# Reading the interface between a minibinder and DNA polymerase V

The target is the autoproteolytic subunit of bacterial DNA polymerase V, an error-prone translesion polymerase: MIPAGIGRVPAGFPSPSQDYSDTKIDLTQMLIRDELSTFIVRVSGDSMEGAGIYDGDELIVDRSINPRDGHVVVAVVDGEMTVKRLRMTSSGVVLQAENAEYPDVEVAELSDLMVWGVATTCLHHL

The starting design is an 80-residue minibinder: SLEERAAAVLARAEREGVPEPSSGGMRVTPGAAIYGIRVADPELAAEDRRRFAENLDIFSPEIRDLYLEFFDLNVRIAQQ

This is the structural model for those sequences.
Amino acid sequence: MIPAGIGRVPAGFPSPSQDYSDTKIDLTQMLIRDELSTFIVRVSGDSMEGAGIYDGDELIVDRSINPRDGHVVVAVVDGEMTVKRLRMTSSGVVLQAENAEYPDVEVAELSDLMVWGVATTCLHHL
Amino acid sequence: SLEERAAAVLARAEREGVPEPSSGGMRVTPGAAIYGIRVADPELAAEDRRRFAENLDIFSPEIRDLYLEFFDLNVRIAQQ
């Protein structure tokens, strides 16, 4: 069957009562892969502003995704939850803030790091 | 009603549910609490319950129990 993406076709003239329901996009289906492993995390602070993630934004975080290089992750560092960019290179693993005023967290390998979940979407309220 | 009880349990869980690791001011809410739980079949519900519970590991046992009560009430609602 053809995926729901075809529903993006521009609407013609709607009928008065029903046409809007026929074209609705299901944001849950688009954004949430596994509802039981997904969390909404409301960000605090400014350490990720270089990635377009600001204080008060909401991240859709999925705990079923294996973390990889370039992911934005929620990790536990020194008993504190934090949001960082995961970098995995030949020289090691780094949790990187997207703000030059914050220090990186370096570890030897990914298994030494408590990555709690992978952020897939940032909801920025205008 | 079951719906009223589910809403009350959820409200308490959200109000009191602070992650056990220091969150630094971040708030963490299970996605299922936002868009609901609609499974009615007992075998599917049992499997979903197990998976949901596995992901509540950052909360205290008391808060985990509230989220699981919310889950169970929603299963009962779906069975009506």
């Amino acid at each position: 069957m053809i995926p729901a993406g075809i529903g993006r076709v521009p609407a013609g003239f709607p009928s008065p009562s029903q046409d809007y329901s026929d074209t609705k996009i299901d944001l849950t289906q688009m954004l949430i892969r596994d509802e039981l492993s997904t969390f909404i995390v409301r960000v605090s602070g400014d350490s990720m502003e270089g990635a377009g993630i600001y204080d008060g934004d909401e991240l859709i975080v999925d705990r079923s995704i294996n973390p990889r290089d370039g992911h934005v992750v929620v990790a536990v560092v020194d008993g504190e939850m934090t949001v960082k960019r995961l970098r995995m290179t030949s020289s090691g693993v780094v949790l990187q803030a997207e703000n030059a005023e914050y220090p990186d967290v370096e570890v030897a390998e990914l298994s030494d790091l408590m990555v709690w979940g992978v952020a897939t979407t940032c909801l920025h309220h205008l | 009603s079951l719906e009223e009880r589910a809403a009350a349990v959820l409200a308490r869980a959200e109000r009191e549910g602070v992650p056990e690791p220091s969150s630094g001011g971040m708030r963490v809410t299970p996605g299922a609490a936002i868009y609901g739980i609609r499974v009615a079949d007992p075998e599917l519900a049992a499997e979903d319950r197990r998976r949901f519970a596995e992901n509540l590991d950052i909360f205290s046992p008391e808060i985990r129990d509230l989220y699981l009560e919310f889950f169970d009430l929603n299963v009962r609602i779906a069975q009506q």

The site centres on a target strand running from Thr38 to Val43, which pairs with a short binder strand spanning Arg27 to Pro30. The binder loop before that strand lies over target Val76, Met81 and Val83. After the strand, the binder's second helix faces target Ile32, Glu35 and Ile40. Its third helix and the following loop reach target Leu36, Phe39, Arg63 and Trp116.

All structures and binding outcomes here are computed predictions, and none comes from an experiment. Each step edits the template, meaning the best design so far, which is initially the starting design.

## The helices around target Glu35 and Leu36

Step 1 makes Phe52→Tyr in the third helix, and computed binding stays about level. Either ring rests against target Leu36, so the added hydroxyl seems to leave that nonpolar contact intact. Elsewhere, binder Gly24 loses its hydrogen bond to target Ser44. The template is unchanged.

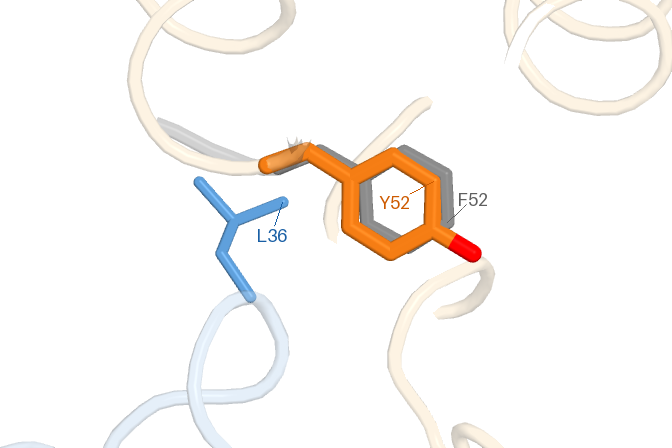
Phe52→Tyr beside target Leu36, with the old side chain in gray, the new one in orange and target residues in blue. These views use one predicted model apiece and draw its polar contacts as dashes; a bond that most other predictions lack is treated as absent in the text.

With Gly36→Thr/Asp48→Tyr, step 2 is predicted to bind more weakly, and neither edit is kept. Binder Gly36, in the loop after the second helix, only grazes target Glu35, and threonine finds no lasting partner. On the third helix, Tyr48 meets target Leu36 as aspartate does. These contacts do not explain the decline, and either edit could be responsible.

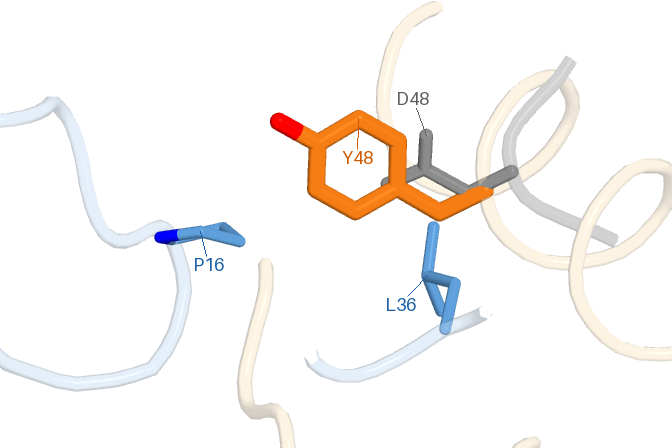
Asp48→Tyr with target Pro16 and Leu36.

Step 3, Tyr35→Leu/Asn55→Ala, is far less likely to bind, by the model. In the template, Tyr35 on the second helix lies against target Thr28, Ile32 and Glu35. Binder Asn55, on the third, touches target Ser37 and Phe39 and hydrogen-bonds to Arg63 and the Leu36 backbone. Alanine cannot make side-chain hydrogen bonds, which may matter, but the variant has no reliable placement and the two effects cannot be separated. It is set aside.

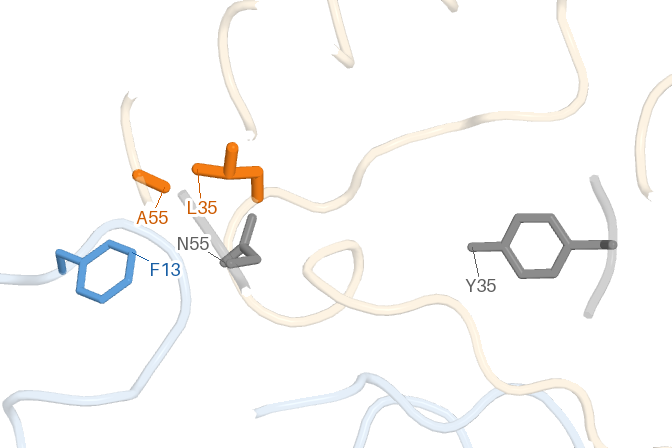
Tyr35→Leu/Asn55→Ala with target Phe13, the old binder overlaid on the new pose.

## The surface around target Met81 and Trp116

Step 4 combines Pro21→Gly/Asn55→Ser, with little effect on computed binding. Binder Pro21, in the loop before the strand, sits against target Val76 and Met81. Glycine instead makes a backbone hydrogen bond to Met81, while binder Ser22 loses its backbone bonds and Ser23 gains bonds to target Glu80. Binder Ser55 still bonds to the target's Leu36 backbone, so a small polar residue may do part of asparagine's job. The template stays.

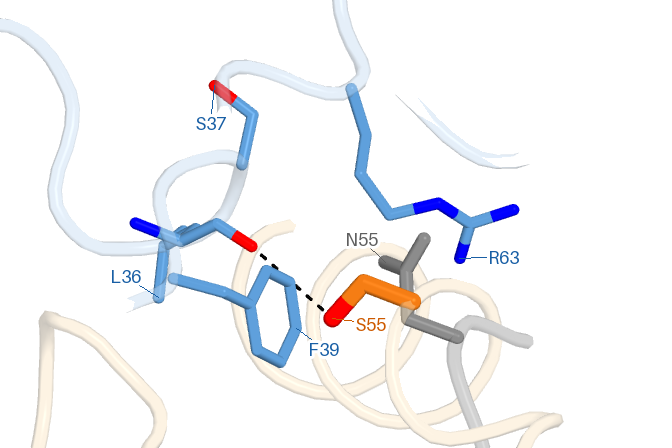
Asn55→Ser among target Leu36, Ser37, Phe39 and Arg63.

After Pro21→Leu/Pro30→Val in step 5, computed binding goes down. Binder Leu21 touches target Glu80 and Met81 but misses Val76. Binder position 30 leaves target Phe39 for Val41, Met81 and Trp116, and the whole binder shifts. Proline restricts backbone shape, so losing one or both may let the strand slip along its partner. Both prolines are retained.

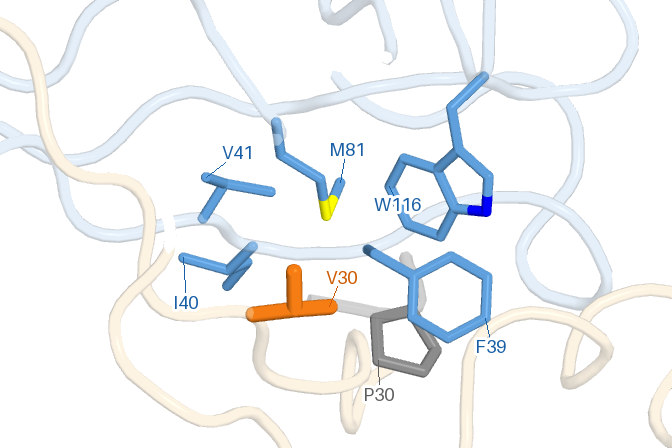
Pro30→Val near target Phe39, Val41, Met81 and Trp116, the old binder overlaid on the new pose.

Step 6 introduces Met26→Leu/Phe52→Lys and is predicted to bind much more weakly. Binder Met26, just before the strand, normally nestles among target Val41, Val43, Met81, Thr82 and Val83. Branched leucine may fit there less well than flexible methionine, and lysine puts a charge where a ring covered target Leu36. Both explanations are tentative, since the variant cannot be positioned with confidence. Neither edit goes forward.

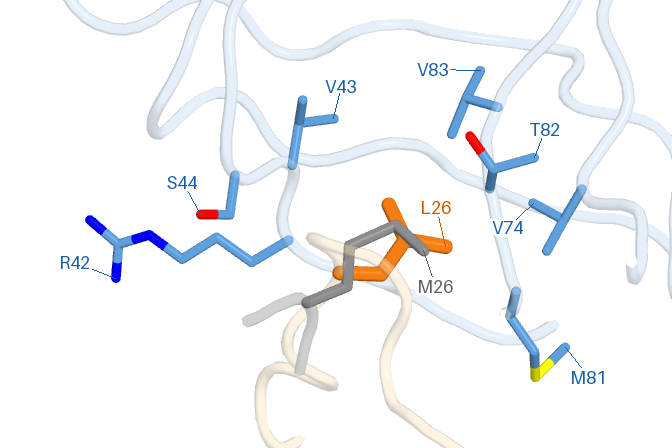
Met26→Leu amid target Val43, Val74, Met81, Thr82 and Val83.

Ile58→Gly, alone in step 7, makes the design less likely to bind, by the model. Isoleucine, in the loop after the third helix, leans on target Trp116, which glycine hardly reaches. Binder Phe59 picks up target Phe39, but binder Ser22 loses its backbone bonds to target Gly79 and Met81. Nonpolar bulk beside the tryptophan appears useful, and the template keeps it.

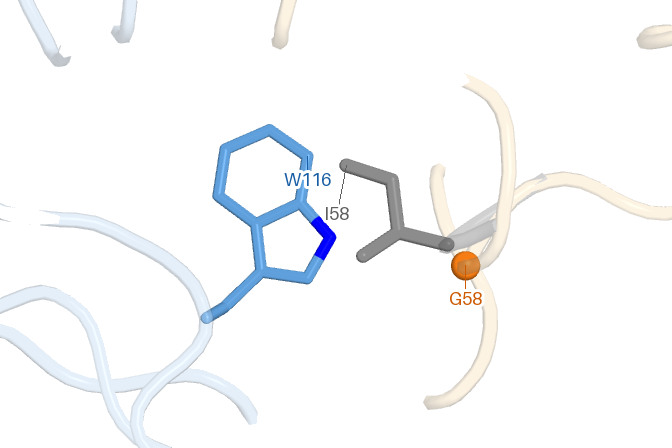
Ile58→Gly beside target Trp116, the old binder overlaid on the new pose.

## The helices flanking target Thr38 and Phe39

Step 8 makes Gly31→Val/Asn55→Tyr, and computed binding goes up sharply. Binder Gly31, at the start of the second helix, offers only a backbone hydrogen bond to target Thr38. Valine keeps that bond and fits its side chain among target Ile32, Glu35, Thr38, Phe39 and Ile40. Binder Tyr55 gives up asparagine's side-chain hydrogen bonds and lies across target Leu36, Ser37, Phe39 and Arg63. Filling a largely nonpolar hollow with valine is a plausible source of the gain, although this step does not isolate it. Both edits enter the template.

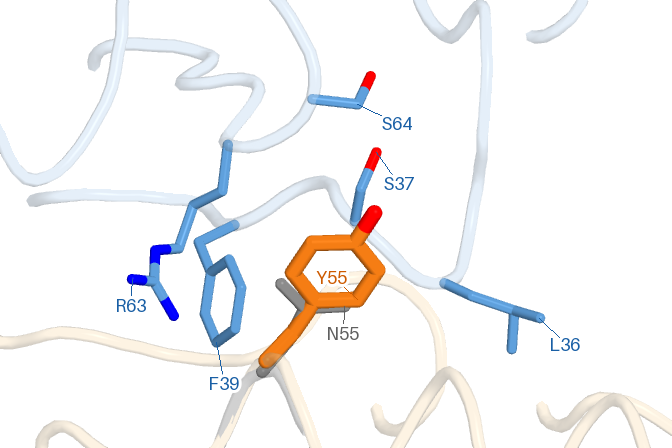
Asn55→Tyr with target Leu36, Ser37, Phe39 and Arg63.

In step 9, Tyr55→Gln is predicted to bind about as tightly as the new template. Glutamine stays against target Ser37 and Phe39 and adds a side-chain hydrogen bond to Arg63, while binder Met26 loses touch with target Val43 and Ser44. An aromatic ring thus seems dispensable at position 55, which points indirectly to Val31 in the previous gain. Tyr55 remains in the template.

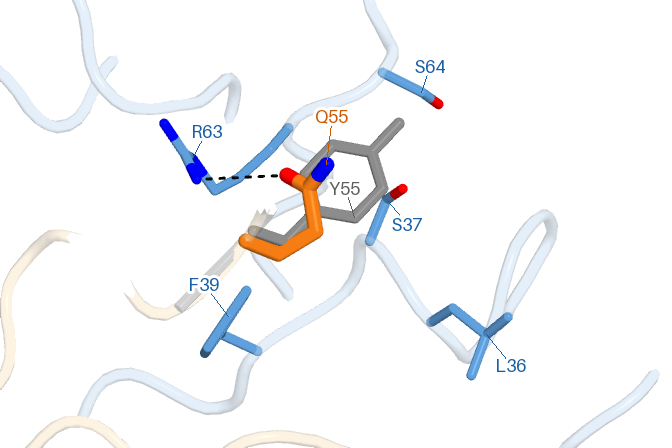
Tyr55→Gln with target Leu36, Ser37, Phe39 and Arg63.

Asp48→Ser, in step 10, leaves computed binding essentially unchanged. The shorter serine nearly loses aspartate's contact with target Leu36, suggesting that neither this contact nor the negative charge contributes much. The edit is not adopted.

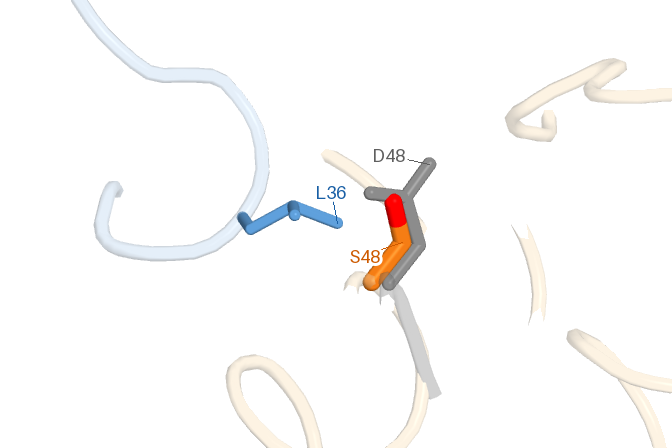
Asp48→Ser beside target Leu36.

Step 11 makes Tyr35→Leu by itself, and the design is predicted to bind more tightly. In this template, tyrosine touches target Thr28 and Glu35 and hydrogen-bonds to the latter. Leucine stays against Glu35, while its backbone bonds to that of target Ala11. The smaller side chain may let the target's N-terminal segment approach. This edit was also part of step 3, so the drop there probably reflects Ala55 or the different background, which lacked Val31. Leu35 joins the template.

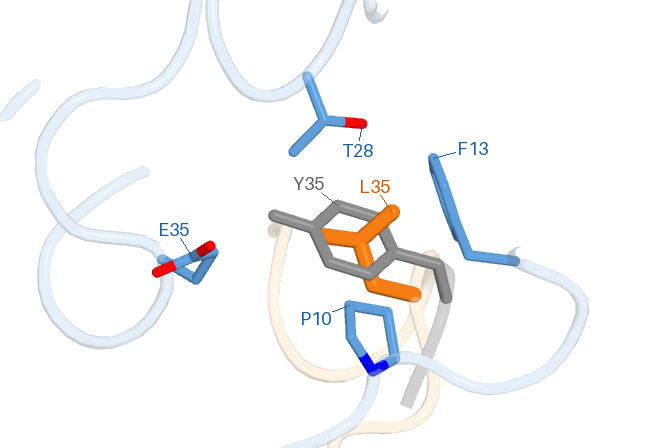
Tyr35→Leu with target Pro10, Phe13, Thr28 and Glu35, the old binder overlaid on the new pose.

With Gly36→Tyr in step 12, computed binding goes down steeply. In the current template, this glycine also makes a backbone hydrogen bond to target Ala11, whereas the tyrosine variant has no dependable bound arrangement. Glycine permits tight turns and close approaches that a side chain can obstruct. That reading also fits step 2, although threonine was not tested alone. Gly36 stays.

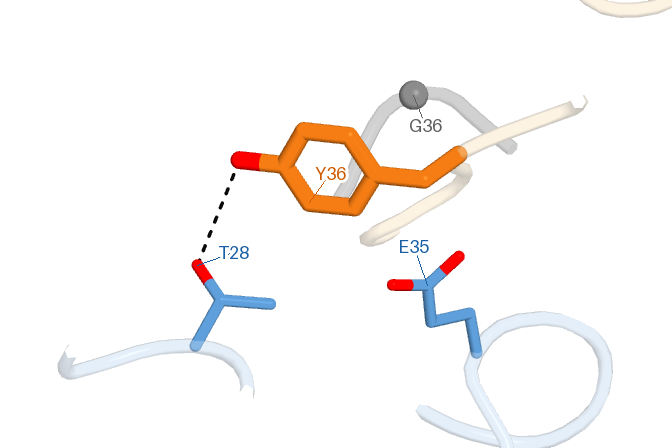
Gly36→Tyr near target Thr28 and Glu35, the old binder overlaid on the new pose.

Step 13 pairs Phe52→Tyr/Tyr55→Asn, and the result is more likely to bind, by the model. Binder Tyr52 keeps a ring against target Leu36, while the restored Asn55 again directs side-chain hydrogen bonds to target Arg63 and the Leu36 backbone. Binder Ile37 now reaches that leucine too. Binder Met26 and Arg27 ease away from the side chain of target Arg42, separating two positive charges. Since Phe52→Tyr made no clear difference in step 1, the gain could come from asparagine, the combination or the changed surroundings. Both edits are carried forward.

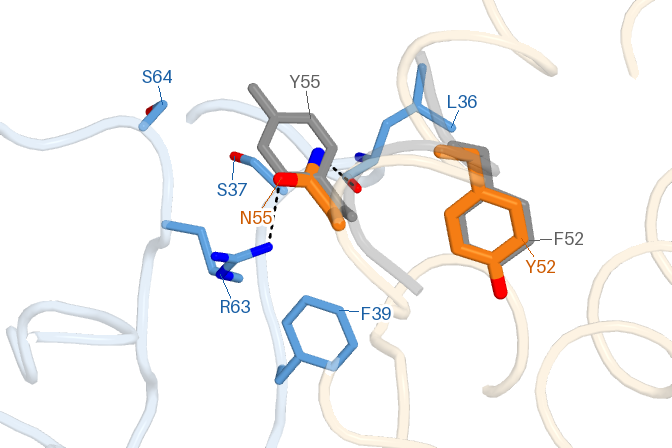
Phe52→Tyr/Tyr55→Asn with target Leu36, Ser37, Phe39 and Arg63.

## The paired strands and neighbouring loops

Ser23→Pro, in step 14, hardly moves computed binding. Both residues only brush target Met81 from the loop before the binder's strand. The position seems to tolerate a more rigid backbone without profiting from it, and the template keeps serine.

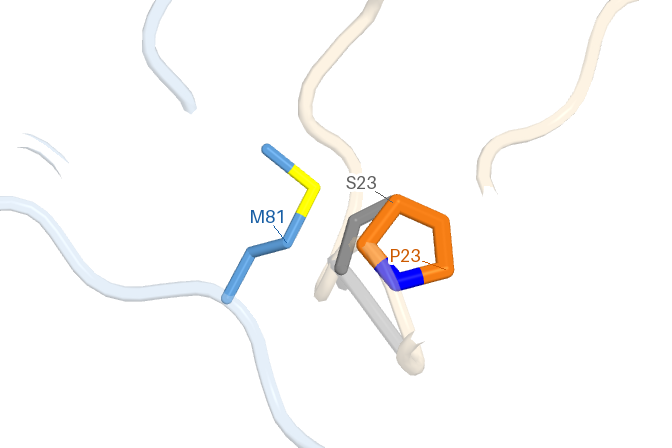
Ser23→Pro beside target Met81.

Step 15 makes Arg27→Val and is about as likely to bind as the template, by the model. The backbone hydrogen bonding to target Arg42 persists, and valine also rests against that residue. Strands pair through their main chains, which may explain why such different side chains serve equally here. Arg27 is retained.

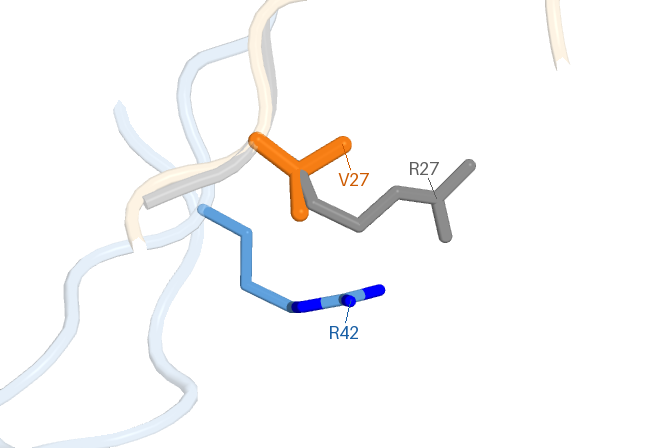
Arg27→Val opposite target Arg42.

For step 16, Asn55→Leu/Ile58→Gly, the prediction is much weaker binding. Binder Leu55 loses asparagine's hydrogen bonds to target Leu36 and Arg63 and merely skims Met81. Binder Gly58 holds no stable contact where isoleucine covered target Met81 and Trp116. The binder loop also loosens from target Val76, Gly79 and Ser44. Step 7 suggests that glycine accounts for some of the loss, but leucine's share is unknown. The template stands.

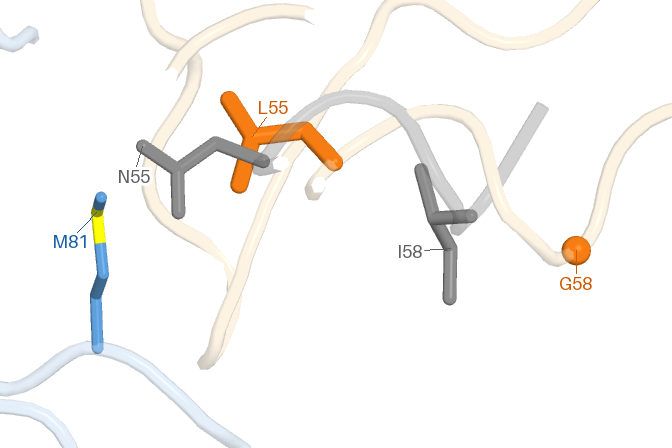
Asn55→Leu/Ile58→Gly with target Met81, the old binder overlaid on the new pose.

Step 17 places Val28→Tyr in the binder's strand, and computed binding holds roughly steady. Valine touches target Phe39, Val41 and Met81, while tyrosine exchanges Phe39 for Trp116. Binder Phe59 takes up the Phe39 contact, but binder Pro19, Pro21 and Ser22 lose contacts with the target. The gains and losses may cancel, and valine stays.

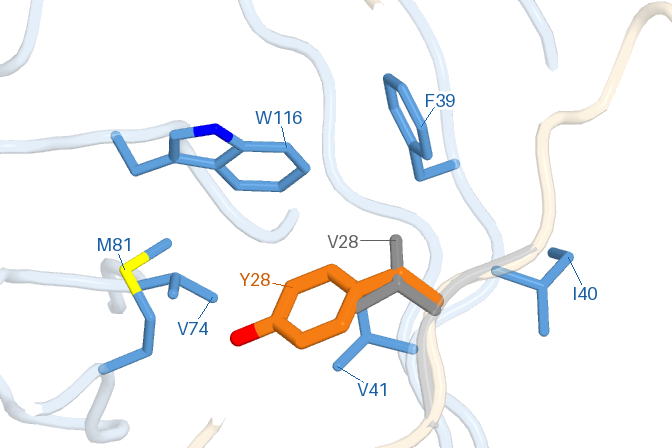
Val28→Tyr among target Phe39, Val41, Met81 and Trp116, the old binder overlaid on the new pose.

Pro30→Gln/Val31→Ser, in step 18, leaves the design far less likely to bind, by the model. Binder position 30 moves from target Phe39 to Ile40, where it forms a backbone hydrogen bond. Of valine's partners, Ser31 keeps only target Phe39, and the bond to Thr38 disappears. The binder shifts, and its Ser22 lets go of target Gly79 and Met81. As in step 5, replacing Pro30 accompanies a displaced binder, but again a second edit prevents assigning the cause. Neither edit is kept.

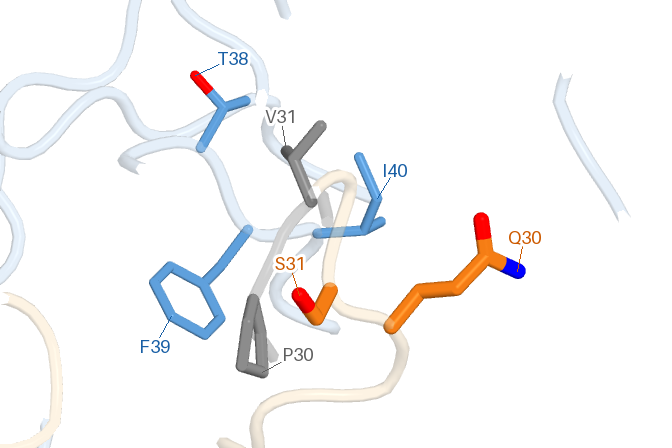
Pro30→Gln/Val31→Ser along target Thr38, Phe39 and Ile40, the old binder overlaid on the new pose.

## The interface as a whole

The best design overall is the template from step 13: SLEERAAAVLARAEREGVPEPSSGGMRVTPVAAILGIRVADPELAAEDRRRYAENLDIFSPEIRDLYLEFFDLNVRIAQQ

It differs from the start by Gly31→Val/Tyr35→Leu/Phe52→Tyr and is predicted to bind much more tightly, with a confidently modelled interface.

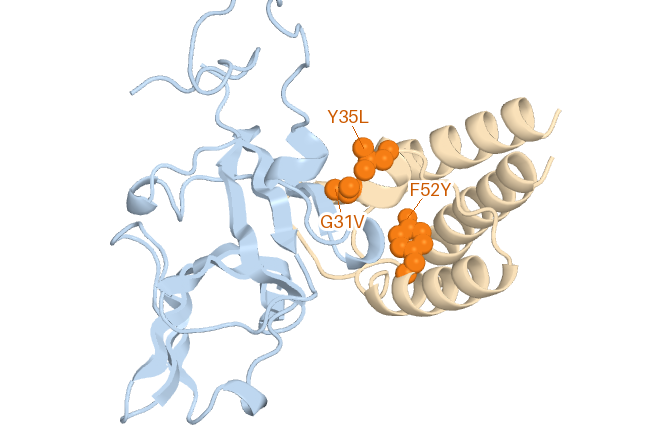
The final complex, with the target in pale blue, the binder in pale orange and side chains that differ from the start as orange spheres.

The predictions favor a binder whose backbone at positions 27, 29 and 31 pairs with target Arg42, Ile40 and Thr38, with nonpolar side chains around that pairing. Binder Val31 fills the space by target Ile32 and Ile40, binder Met26 lies among target Val43, Met81 and Val83, and binder Ile58 covers target Trp116. Single edits support isoleucine over glycine at 58, leucine over tyrosine at 35 and glycine over tyrosine at 36. The case for Met26, Pro30 and Val31 rests on contacts and paired edits.

On the third helix, the predictions favor an aromatic ring at 52 against target Leu36, and a residue capable of hydrogen bonding at 55, near target Arg63. The best design has asparagine there, although serine, glutamine and tyrosine are accommodated. Binder positions 23, 27, 28 and 48 each accept a substitution with little change in computed binding.

The clearest things to avoid are bulk at binder position 36 and removal of the side chain at 58. Less certainly, the predictions also disfavor replacing Met26 or Pro30, serine at 31, lysine at 52, and alanine or leucine at 55.